Engineer: The target is a Bifidobacterium HigA family addiction module antidote protein: MFDSSTTTDETTSVVSDNTKSMSPAHDSPASANETAGVAMTDLLSTPGEILEEEFLSPLGISHYRLAKSIGVSQSAISDIIHGRRAITARMSLLLGMALGTGPHFWMNLQSTYDLKKAEAEGIPTIEPLIRKNA

The starting minibinder is: MSEKEKKKKEVKKILEELAKNGNELIKRALKRAIKSIPNPLELDIALSFLDWLESVTESKKDKEEIKKAKKIIKELQ

Co-folded model of the target and the binder:
Amino acid sequence: MFDSSTTTDETTSVVSDNTKSMSPAHDSPASANETAGVAMTDLLSTPGEILEEEFLSPLGISHYRLAKSIGVSQSAISDIIHGRRAITARMSLLLGMALGTGPHFWMNLQSTYDLKKAEAEGIPTIEPLIRKNA
Amino acid sequence: MSEKEKKKKEVKKILEELAKNGNELIKRALKRAIKSIPNPLELDIALSFLDWLESVTESKKDKEEIKKAKKIIKELQ
Repeated sequence: MFDSSTTTDETTSVVSDNTKSMSPAHDSPASANETAGVAMTDLLSTPGEILEEEFLSPLGISHYRLAKSIGVSQSAISDIIHGRRAITARMSLLLGMALGTGPHFWMNLQSTYDLKKAEAEGIPTIEPLIRKNA
Repeated sequence: MSEKEKKKKEVKKILEELAKNGNELIKRALKRAIKSIPNPLELDIALSFLDWLESVTESKKDKEEIKKAKKIIKELQ
């Protein structure tokens, strides 16, 4: 995945237009990375999407009602739903109590999503500081 | 049919059978887990839903079926 939140697409004559980029623009070449990044993003649900589509919408629970129930702002819920904010440990505890999923469910979804997203965006190979003795 | 396709069919069948007797939330959770099976990137989502269902299920027989499904999903990873 070559997209990043701070990068815009490049052209020699672009005048700050974002025409075909997602909300966070990325100026990487559009070769294999765009295909892999788009496929990965399209195929991997965010925790916020799971919250909205599998819990709130089917149960008729509004973002406002959830926010009020667990004592957070409506904007915090909206940001999580739209993928702008990660689910913290505190939020995982609150959501788990409110929805009956237990303390780990939301945190586990978030951590798994974050790792797969980071891997797809590219992680350099790092020489280990802890050696395997041979 | 490949070994992976046989396992996908087997786990889907287990989850569909579990869904027949669940309440609406349980049925939705199982449907979401089934949706994840074809996509290797989402197998951990399926496991998360099954972990939750195992924790709230009182039936020993259903717990064993959930554990069986989780084992097959881990073999697909």

Where do they meet?

Analyst: Binder helices 2 and 3 cover a hydrophobic target patch including Ile50, Phe55, Phe105 and Leu109, bordered by polar Ser45, Glu54 and Lys116. Every structure and every gain, loss or unchanged result here is computed, not measured.

Engineer: The first candidate changes the binder by Leu25Tyr + Leu41Gln. Leu25 touches target Phe55; Leu41 touches target Met40 and makes a backbone hydrogen bond to target Lys116. What happens?

Analyst: Computed binding goes down, so the start remains the running best. Tyr25 adds contact with target Leu59 and a hydrogen bond to target Leu99's backbone, but Gln41 leaves Met40. Losing that hydrophobic contact may outweigh the gain.

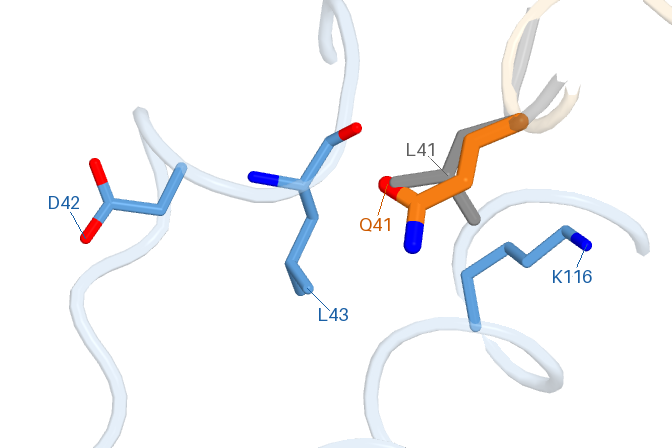
Leu41Gln near target Leu43 and Lys116, old binder overlaid on the new pose, with the old side chain gray, the new orange and target residues blue. Throughout, dashed lines are the polar contacts of just the one model drawn; the text counts only contacts that most of the models share.

Engineer: What about Lys8Leu + Arg28Glu + Leu41Thr? Lys8 has no steady partner, Arg28 rests against target Pro58, and Leu41 against Met40.

Analyst: Computed binding drops sharply, with no reliable placement. Glu28 might be repelled by target Glu54, and threonine offers less hydrophobic surface.

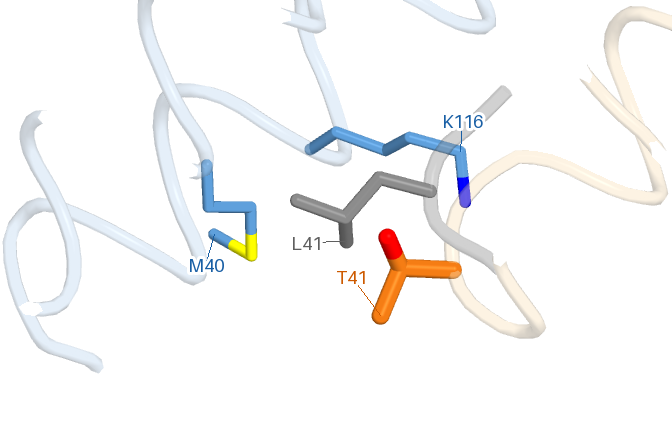
Leu41Thr with target Met40 and Lys116.

Engineer: And Arg28His + Arg32His + Glu42Gln? Arg28 touches Pro58, and Arg32 forms a salt bridge with target Glu54. Arg32 and Glu42 both hydrogen-bond to target Ser45.

Analyst: This is predicted to impair binding severely, leaving the pose uncertain. Shorter, mostly neutral histidine probably cannot replace arginine's salt bridge.

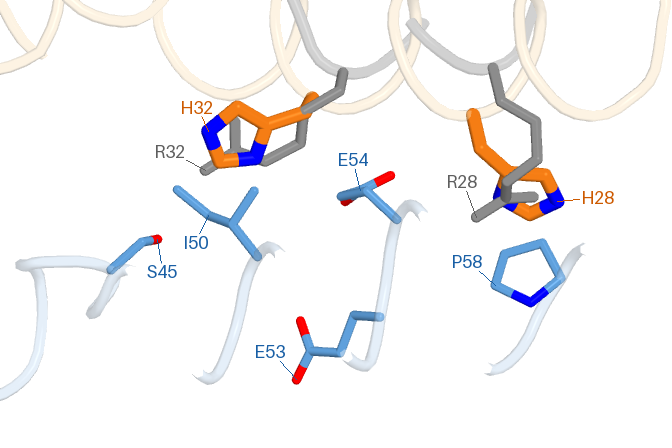
Arg28His + Arg32His with target Ser45, Glu54 and Pro58.

Engineer: Next is Leu41His + Glu42Met + Phe49Gln. Leu41 meets Met40, Glu42 bonds to Ser45, and Phe49 sits among target Ile50, Glu54, Phe55 and Phe105.

Analyst: Computed binding falls steeply, and no dependable pose emerges. Plausibly the chemistry is backwards: polar groups face hydrophobic surfaces, while methionine faces a hydrogen-bonding site.

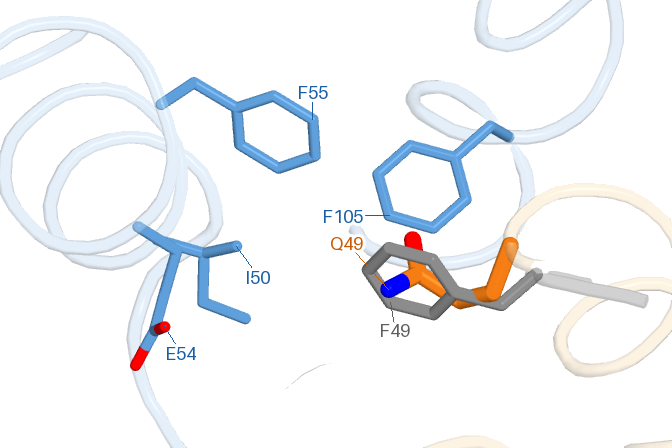
Phe49Gln with target Ile50, Phe55 and Phe105.

Engineer: How does Arg28Lys + Leu41Gln + Ile45Glu fare? The old residues touch target Pro58, Met40, and Ile50 with Leu109, respectively.

Analyst: Computed binding goes far down, without a trustworthy pose. Burying Glu45's charge between hydrophobic side chains is a likely cost.

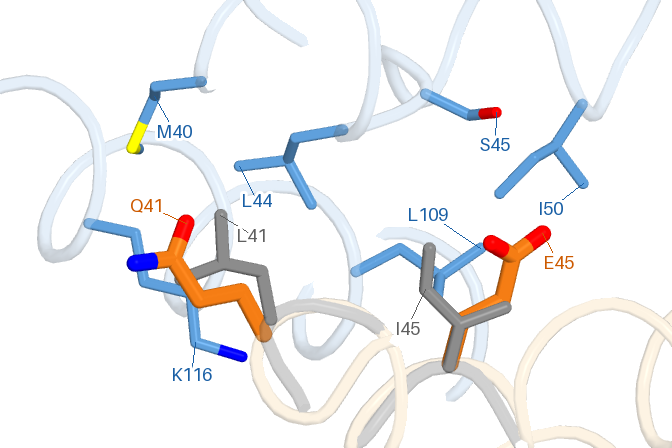
Ile45Glu + Leu41Gln overlaid on the earlier pose, with target Met40, Ile50 and Leu109.

Engineer: Consider Asp44Arg + Ile45Phe. Asp44 touches target Thr112 and pairs with Lys116; Ile45 contacts Ile50 and Leu109.

Analyst: The pair is predicted to impair binding greatly. The binder sits differently, with Arg44 unpartnered and Phe45 against target Phe105 and Leu109. Charge repulsion and extra bulk could both contribute.

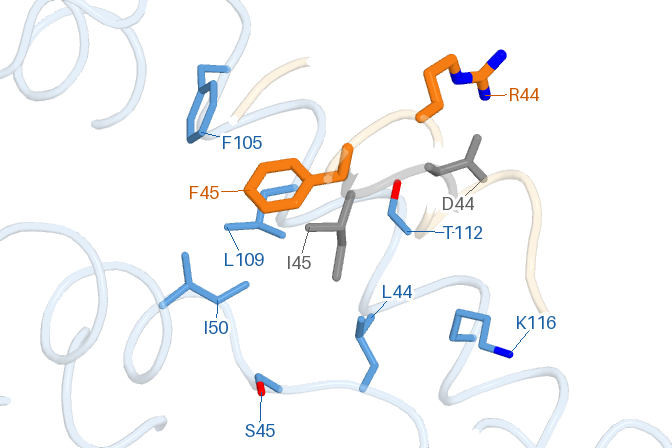
Ile45Phe + Asp44Arg with target Ile50, Phe105, Leu109 and Lys116.

Engineer: What of Leu25Tyr + Ser48Thr? Leu25 touches Phe55, and Ser48 lies against target Phe105 and Leu109.

Analyst: Computed binding goes up, making this the running best. Tyr25 keeps Phe55 and bonds to Leu99's backbone, while Thr48 keeps serine's partners, perhaps filling the space better with its methyl group. Tyr25 also appears in the first candidate, which points to Gln41 as the liability there.

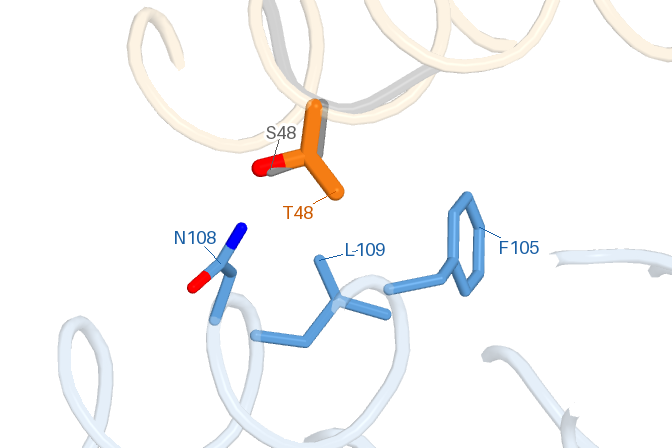
Ser48Thr with target Phe105, Asn108 and Leu109.

Engineer: Then Lys9Glu + Asn23Asp + Ser36Ala, where none of the old residues steadily touches the target?

Analyst: These are predicted to improve binding and join the running best. The new residues have no steady partners either, so contacts don't explain it. Alanine might stabilize helix 2.

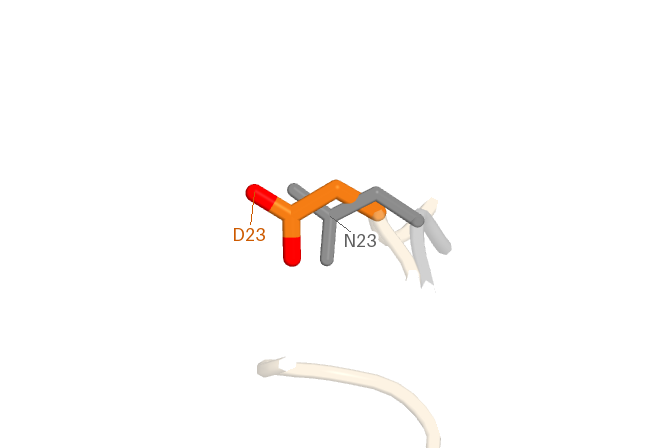
Asn23Asp, with no target residue close enough to draw.

Engineer: Now Arg28Asn + Asn39Ser + Ile45Leu. Arg28 here touches Glu54 and Pro58, Asn39 bonds to target Leu43's backbone, and Ile45 meets Ile50 and Leu109.

Analyst: Computed binding suffers a large fall. Asn28 keeps only Pro58, Ser39 loses its bond, and Leu45 keeps only Ile50. The pose shifts, breaking Arg32's salt bridge and pulling binder Phe49 and Trp52 off Phe55. Side-chain reach and shape seem to matter.

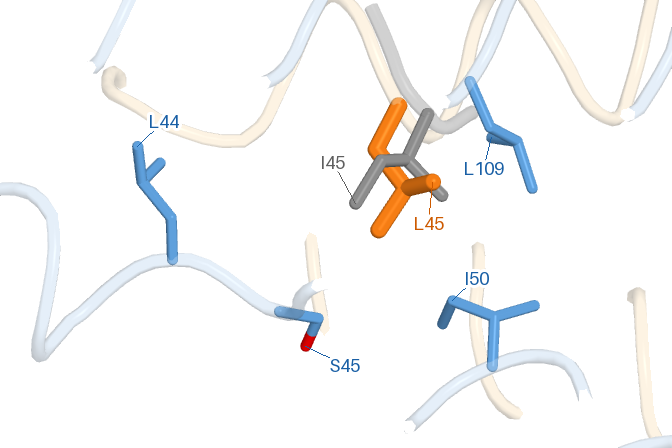
Ile45Leu with target Ile50 and Leu109.

Engineer: And Gly22Ala + Phe49Tyr? Gly22 is in a loop without steady target contact; Phe49 touches Ile50, Phe55 and Phe105.

Analyst: Up goes computed binding, and both enter the running best. Tyr49 keeps the two target phenylalanines but loses Ile50, and Ala22 has no partner. The contacts offer no explanation, though alanine may stiffen the loop.

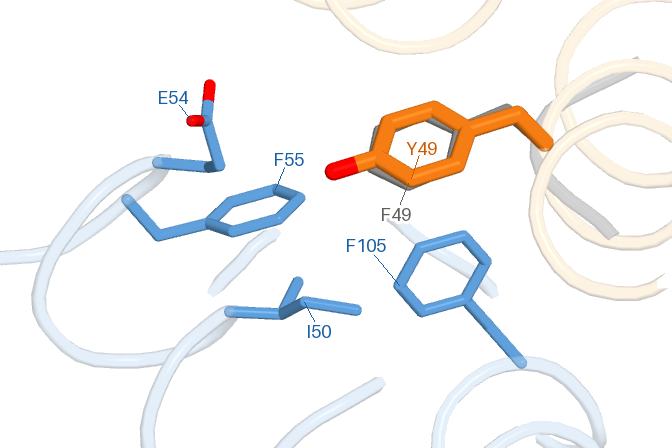
Phe49Tyr with target Ile50, Glu54, Phe55 and Phe105.

Engineer: What about Arg32Lys + Leu41Tyr + Val56Ile? Arg32 engages Ser45 and Glu54, Leu41 now touches target Met40 and Leu43, and Val56 grazes target Gly100.

Analyst: Computed binding goes down heavily. Tyr41 keeps its partners and Ile56 has none. Lys32 still bonds to Ser45 but loses the salt bridge, suggesting that positive charge alone cannot replace arginine's reach and geometry.

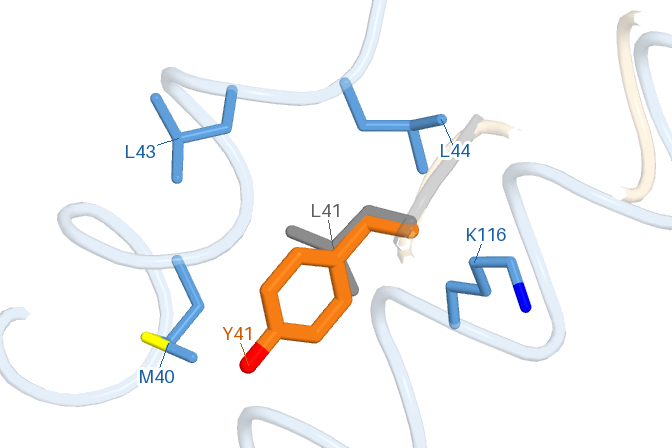
Leu41Tyr with target Met40 and Leu43.

Engineer: Take Glu9Lys + Arg28Glu. Glu9 has no steady partner, and Arg28 touches Pro58.

Analyst: This is predicted to impair binding. Neither new residue holds a target contact, and binder Tyr25 loses Leu59. Glutamate may suit the neighbourhood of Glu54 poorly, but the reversal at position 9 could also count.

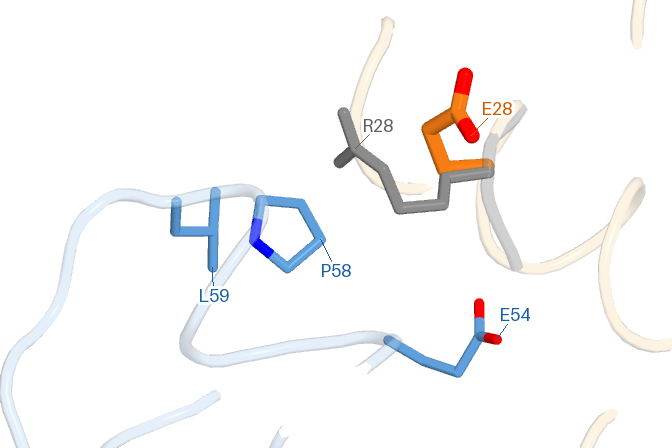
Arg28Glu with target Glu54, Pro58 and Leu59.

Engineer: And Glu42Asn + Tyr49Phe? Glu42 touches target Leu44 and bonds to Ser45's side chain and backbone; Tyr49 meets Phe55 and Phe105.

Analyst: The loss in computed binding is large. Phe49 regains Ile50, while Asn42 abandons Ser45 for target Leu43's backbone. Since earlier running bests carry Phe49, the shorter, uncharged Asn42 is the likelier cause.

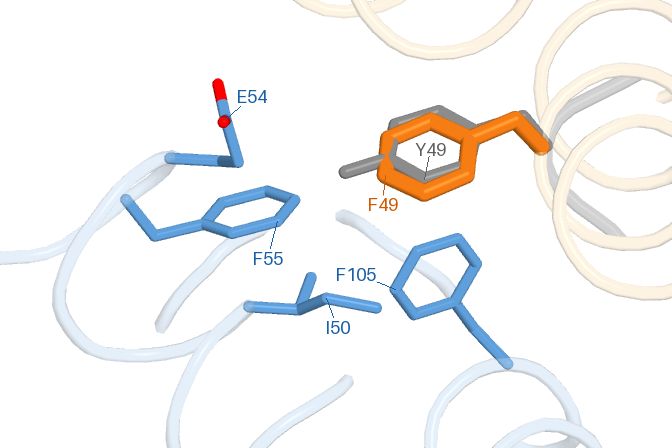
Tyr49Phe with target Ile50, Phe55 and Phe105.

Engineer: How about Tyr25Ile + Glu42Trp? Tyr25 touches Phe55 and Leu59 and bonds to Leu99's backbone; Glu42 holds Ser45.

Analyst: Computed binding plunges. Neither replacement keeps a steady contact, and binder Leu41 loses Leu43. Presumably both sites miss their hydrogen-bonding groups.

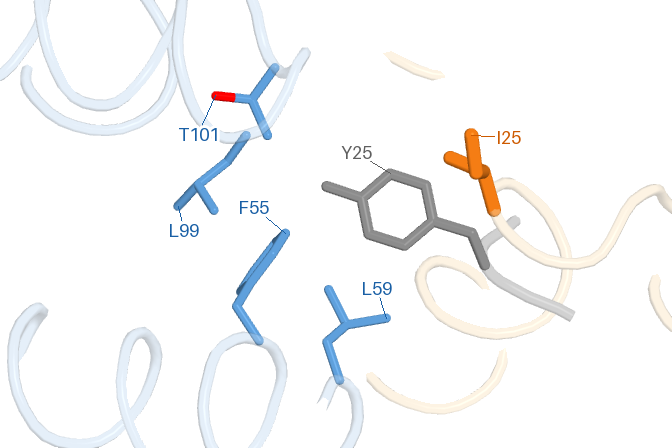
Tyr25Ile with target Phe55, Leu59 and Leu99.

Engineer: Next, Arg32Tyr + Trp52Gln. Arg32 engages Ser45 and Glu54; Trp52 lies against target Phe55, Thr101 and Phe105 and bonds to Gly100's backbone.

Analyst: Binding is predicted to be badly impaired, and the placement is unreliable. Tyrosine lacks the charge and glutamine the broad ring, so two anchors probably go together.

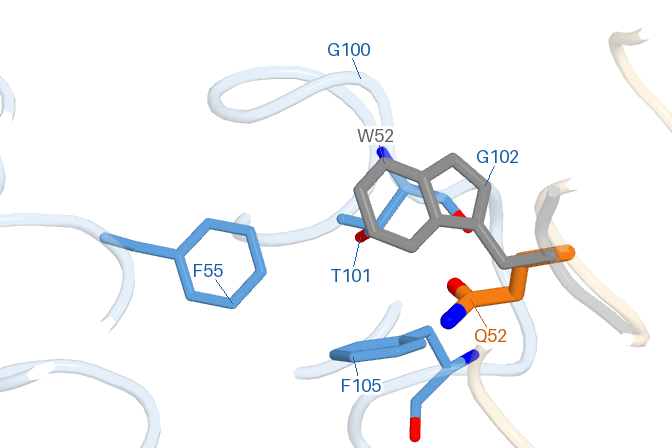
Trp52Gln overlaid on the earlier pose, with target Phe55, Gly100, Thr101 and Phe105.

Engineer: What does Leu41Trp + Tyr49Ile do? Leu41 touches Met40 and Leu43, and Tyr49 touches Phe55 and Phe105.

Analyst: It sends computed binding far down. Trp41 adds Lys116, and binder Arg28 gains a salt bridge to Glu54. However, Ile49 keeps only Phe105, and binder Tyr25 loses Phe55, Leu59 and Leu99. Gains at the edge apparently cannot offset loosening around Phe55.

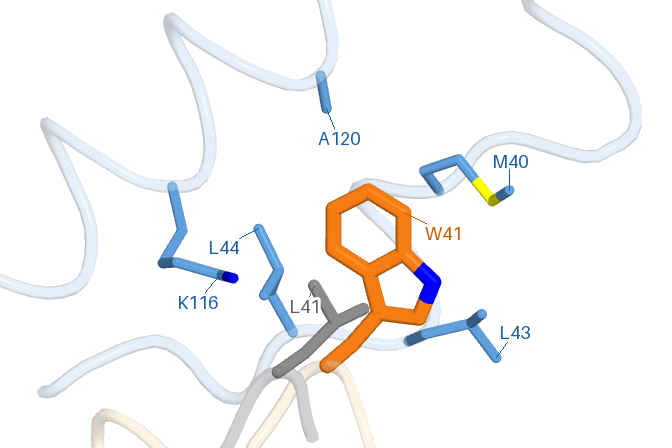
Leu41Trp with target Met40, Leu43 and Lys116.

Engineer: And Tyr25Ile + Asp44Asn + Ile45Phe? Tyr25 engages Phe55, Leu59 and Leu99; Asp44 pairs with Lys116; Ile45 touches Ile50 and Leu109.

Analyst: A major impairment of binding is predicted. Ile25 touches Pro58 and Leu59, Asn44 only brushes Thr112, and Phe45 adds target Leu44 and Thr112. The pose moves, perhaps to accommodate the ring. Binder Glu42 takes over Lys116, and Asn39 loses its bond to Leu43.

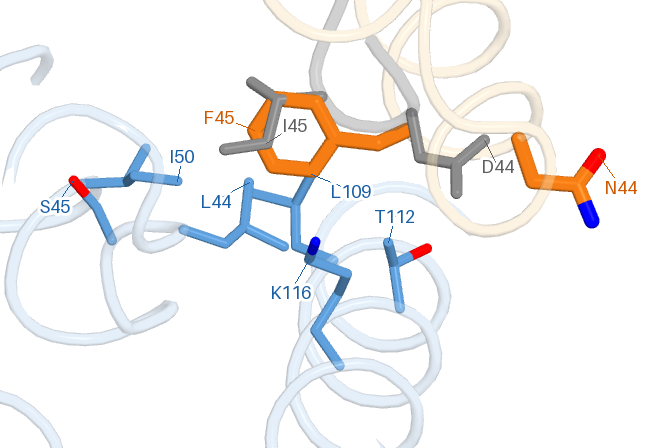
Ile45Phe + Asp44Asn with target Ile50, Leu109, Thr112 and Lys116.

Engineer: Then Arg32Lys + Glu42His + Tyr49Lys? Arg32 and Glu42 bond to Ser45, and Tyr49 contacts Phe55 and Phe105.

Analyst: Computed binding goes down drastically, with no credible pose. Lys49 would put a charge against aromatic target surface, while the other changes likely disturb the bonds around Ser45.

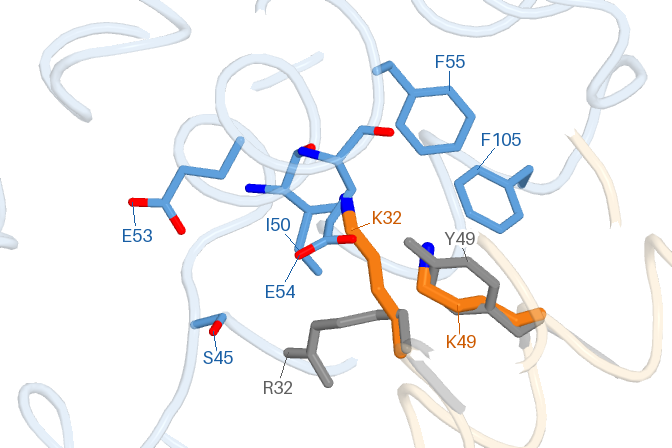
Arg32Lys + Tyr49Lys overlaid on the earlier pose, with target Ser45, Glu54, Phe55 and Phe105.

Engineer: What about Glu42Asn + Asp44Asn? Glu42 bonds to Ser45, and Asp44 pairs with Lys116.

Analyst: Together they are predicted to impair binding greatly. Asn42 bonds to Lys116 instead, Asn44 scarcely reaches Thr112, and the binder shifts, costing Tyr25 its contacts. The two acids may keep the whole interface aligned.

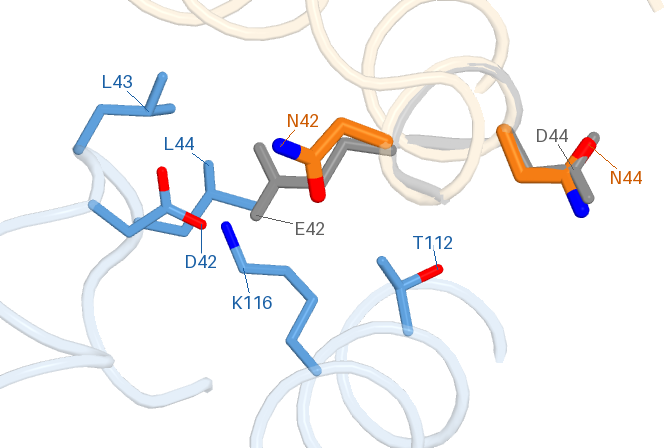
Glu42Asn + Asp44Asn near target Leu44, Thr112 and Lys116, old binder overlaid on the new pose.

Engineer: Which design is best overall?

Analyst: The one carrying Lys9Glu + Gly22Ala + Asn23Asp + Leu25Tyr + Ser36Ala + Ser48Thr + Phe49Tyr. Its computed binding is far above the start's, with a confidently modelled interface. Its sequence is: MSEKEKKKEEVKKILEELAKNADEYIKRALKRAIKAIPNPLELDIALTYLDWLESVTESKKDKEEIKKAKKIIKELQ

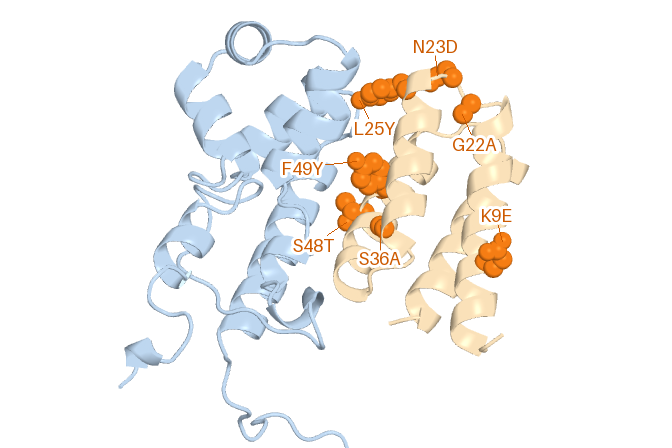
The final complex, target pale blue and binder pale orange, with side chains that differ from the start as orange spheres.

Engineer: So what does this target want?

Analyst: The predictions favor binder aromatics around target Phe55 and Phe105: Tyr25, Tyr49 and Trp52, with the first and last also bonding to target backbone. They favor compact, branched Ile45 and Thr48 against target Leu109, and hydrophobic Leu41 against target Met40 and Leu43.

Around that core, they favor binder Arg32 for target Glu54, Arg32 and Glu42 for target Ser45, and Asp44 for target Lys116. Binder Arg28 covers target Pro58, and Asn39 bonds to target Leu43's backbone.

Changes come in groups, so individual credit is uncertain. Still, the predictions argue against charge at binder positions 45 and 49, larger rings at 41 and 45, losing the aromatics, and shortening or neutralizing the charged anchors.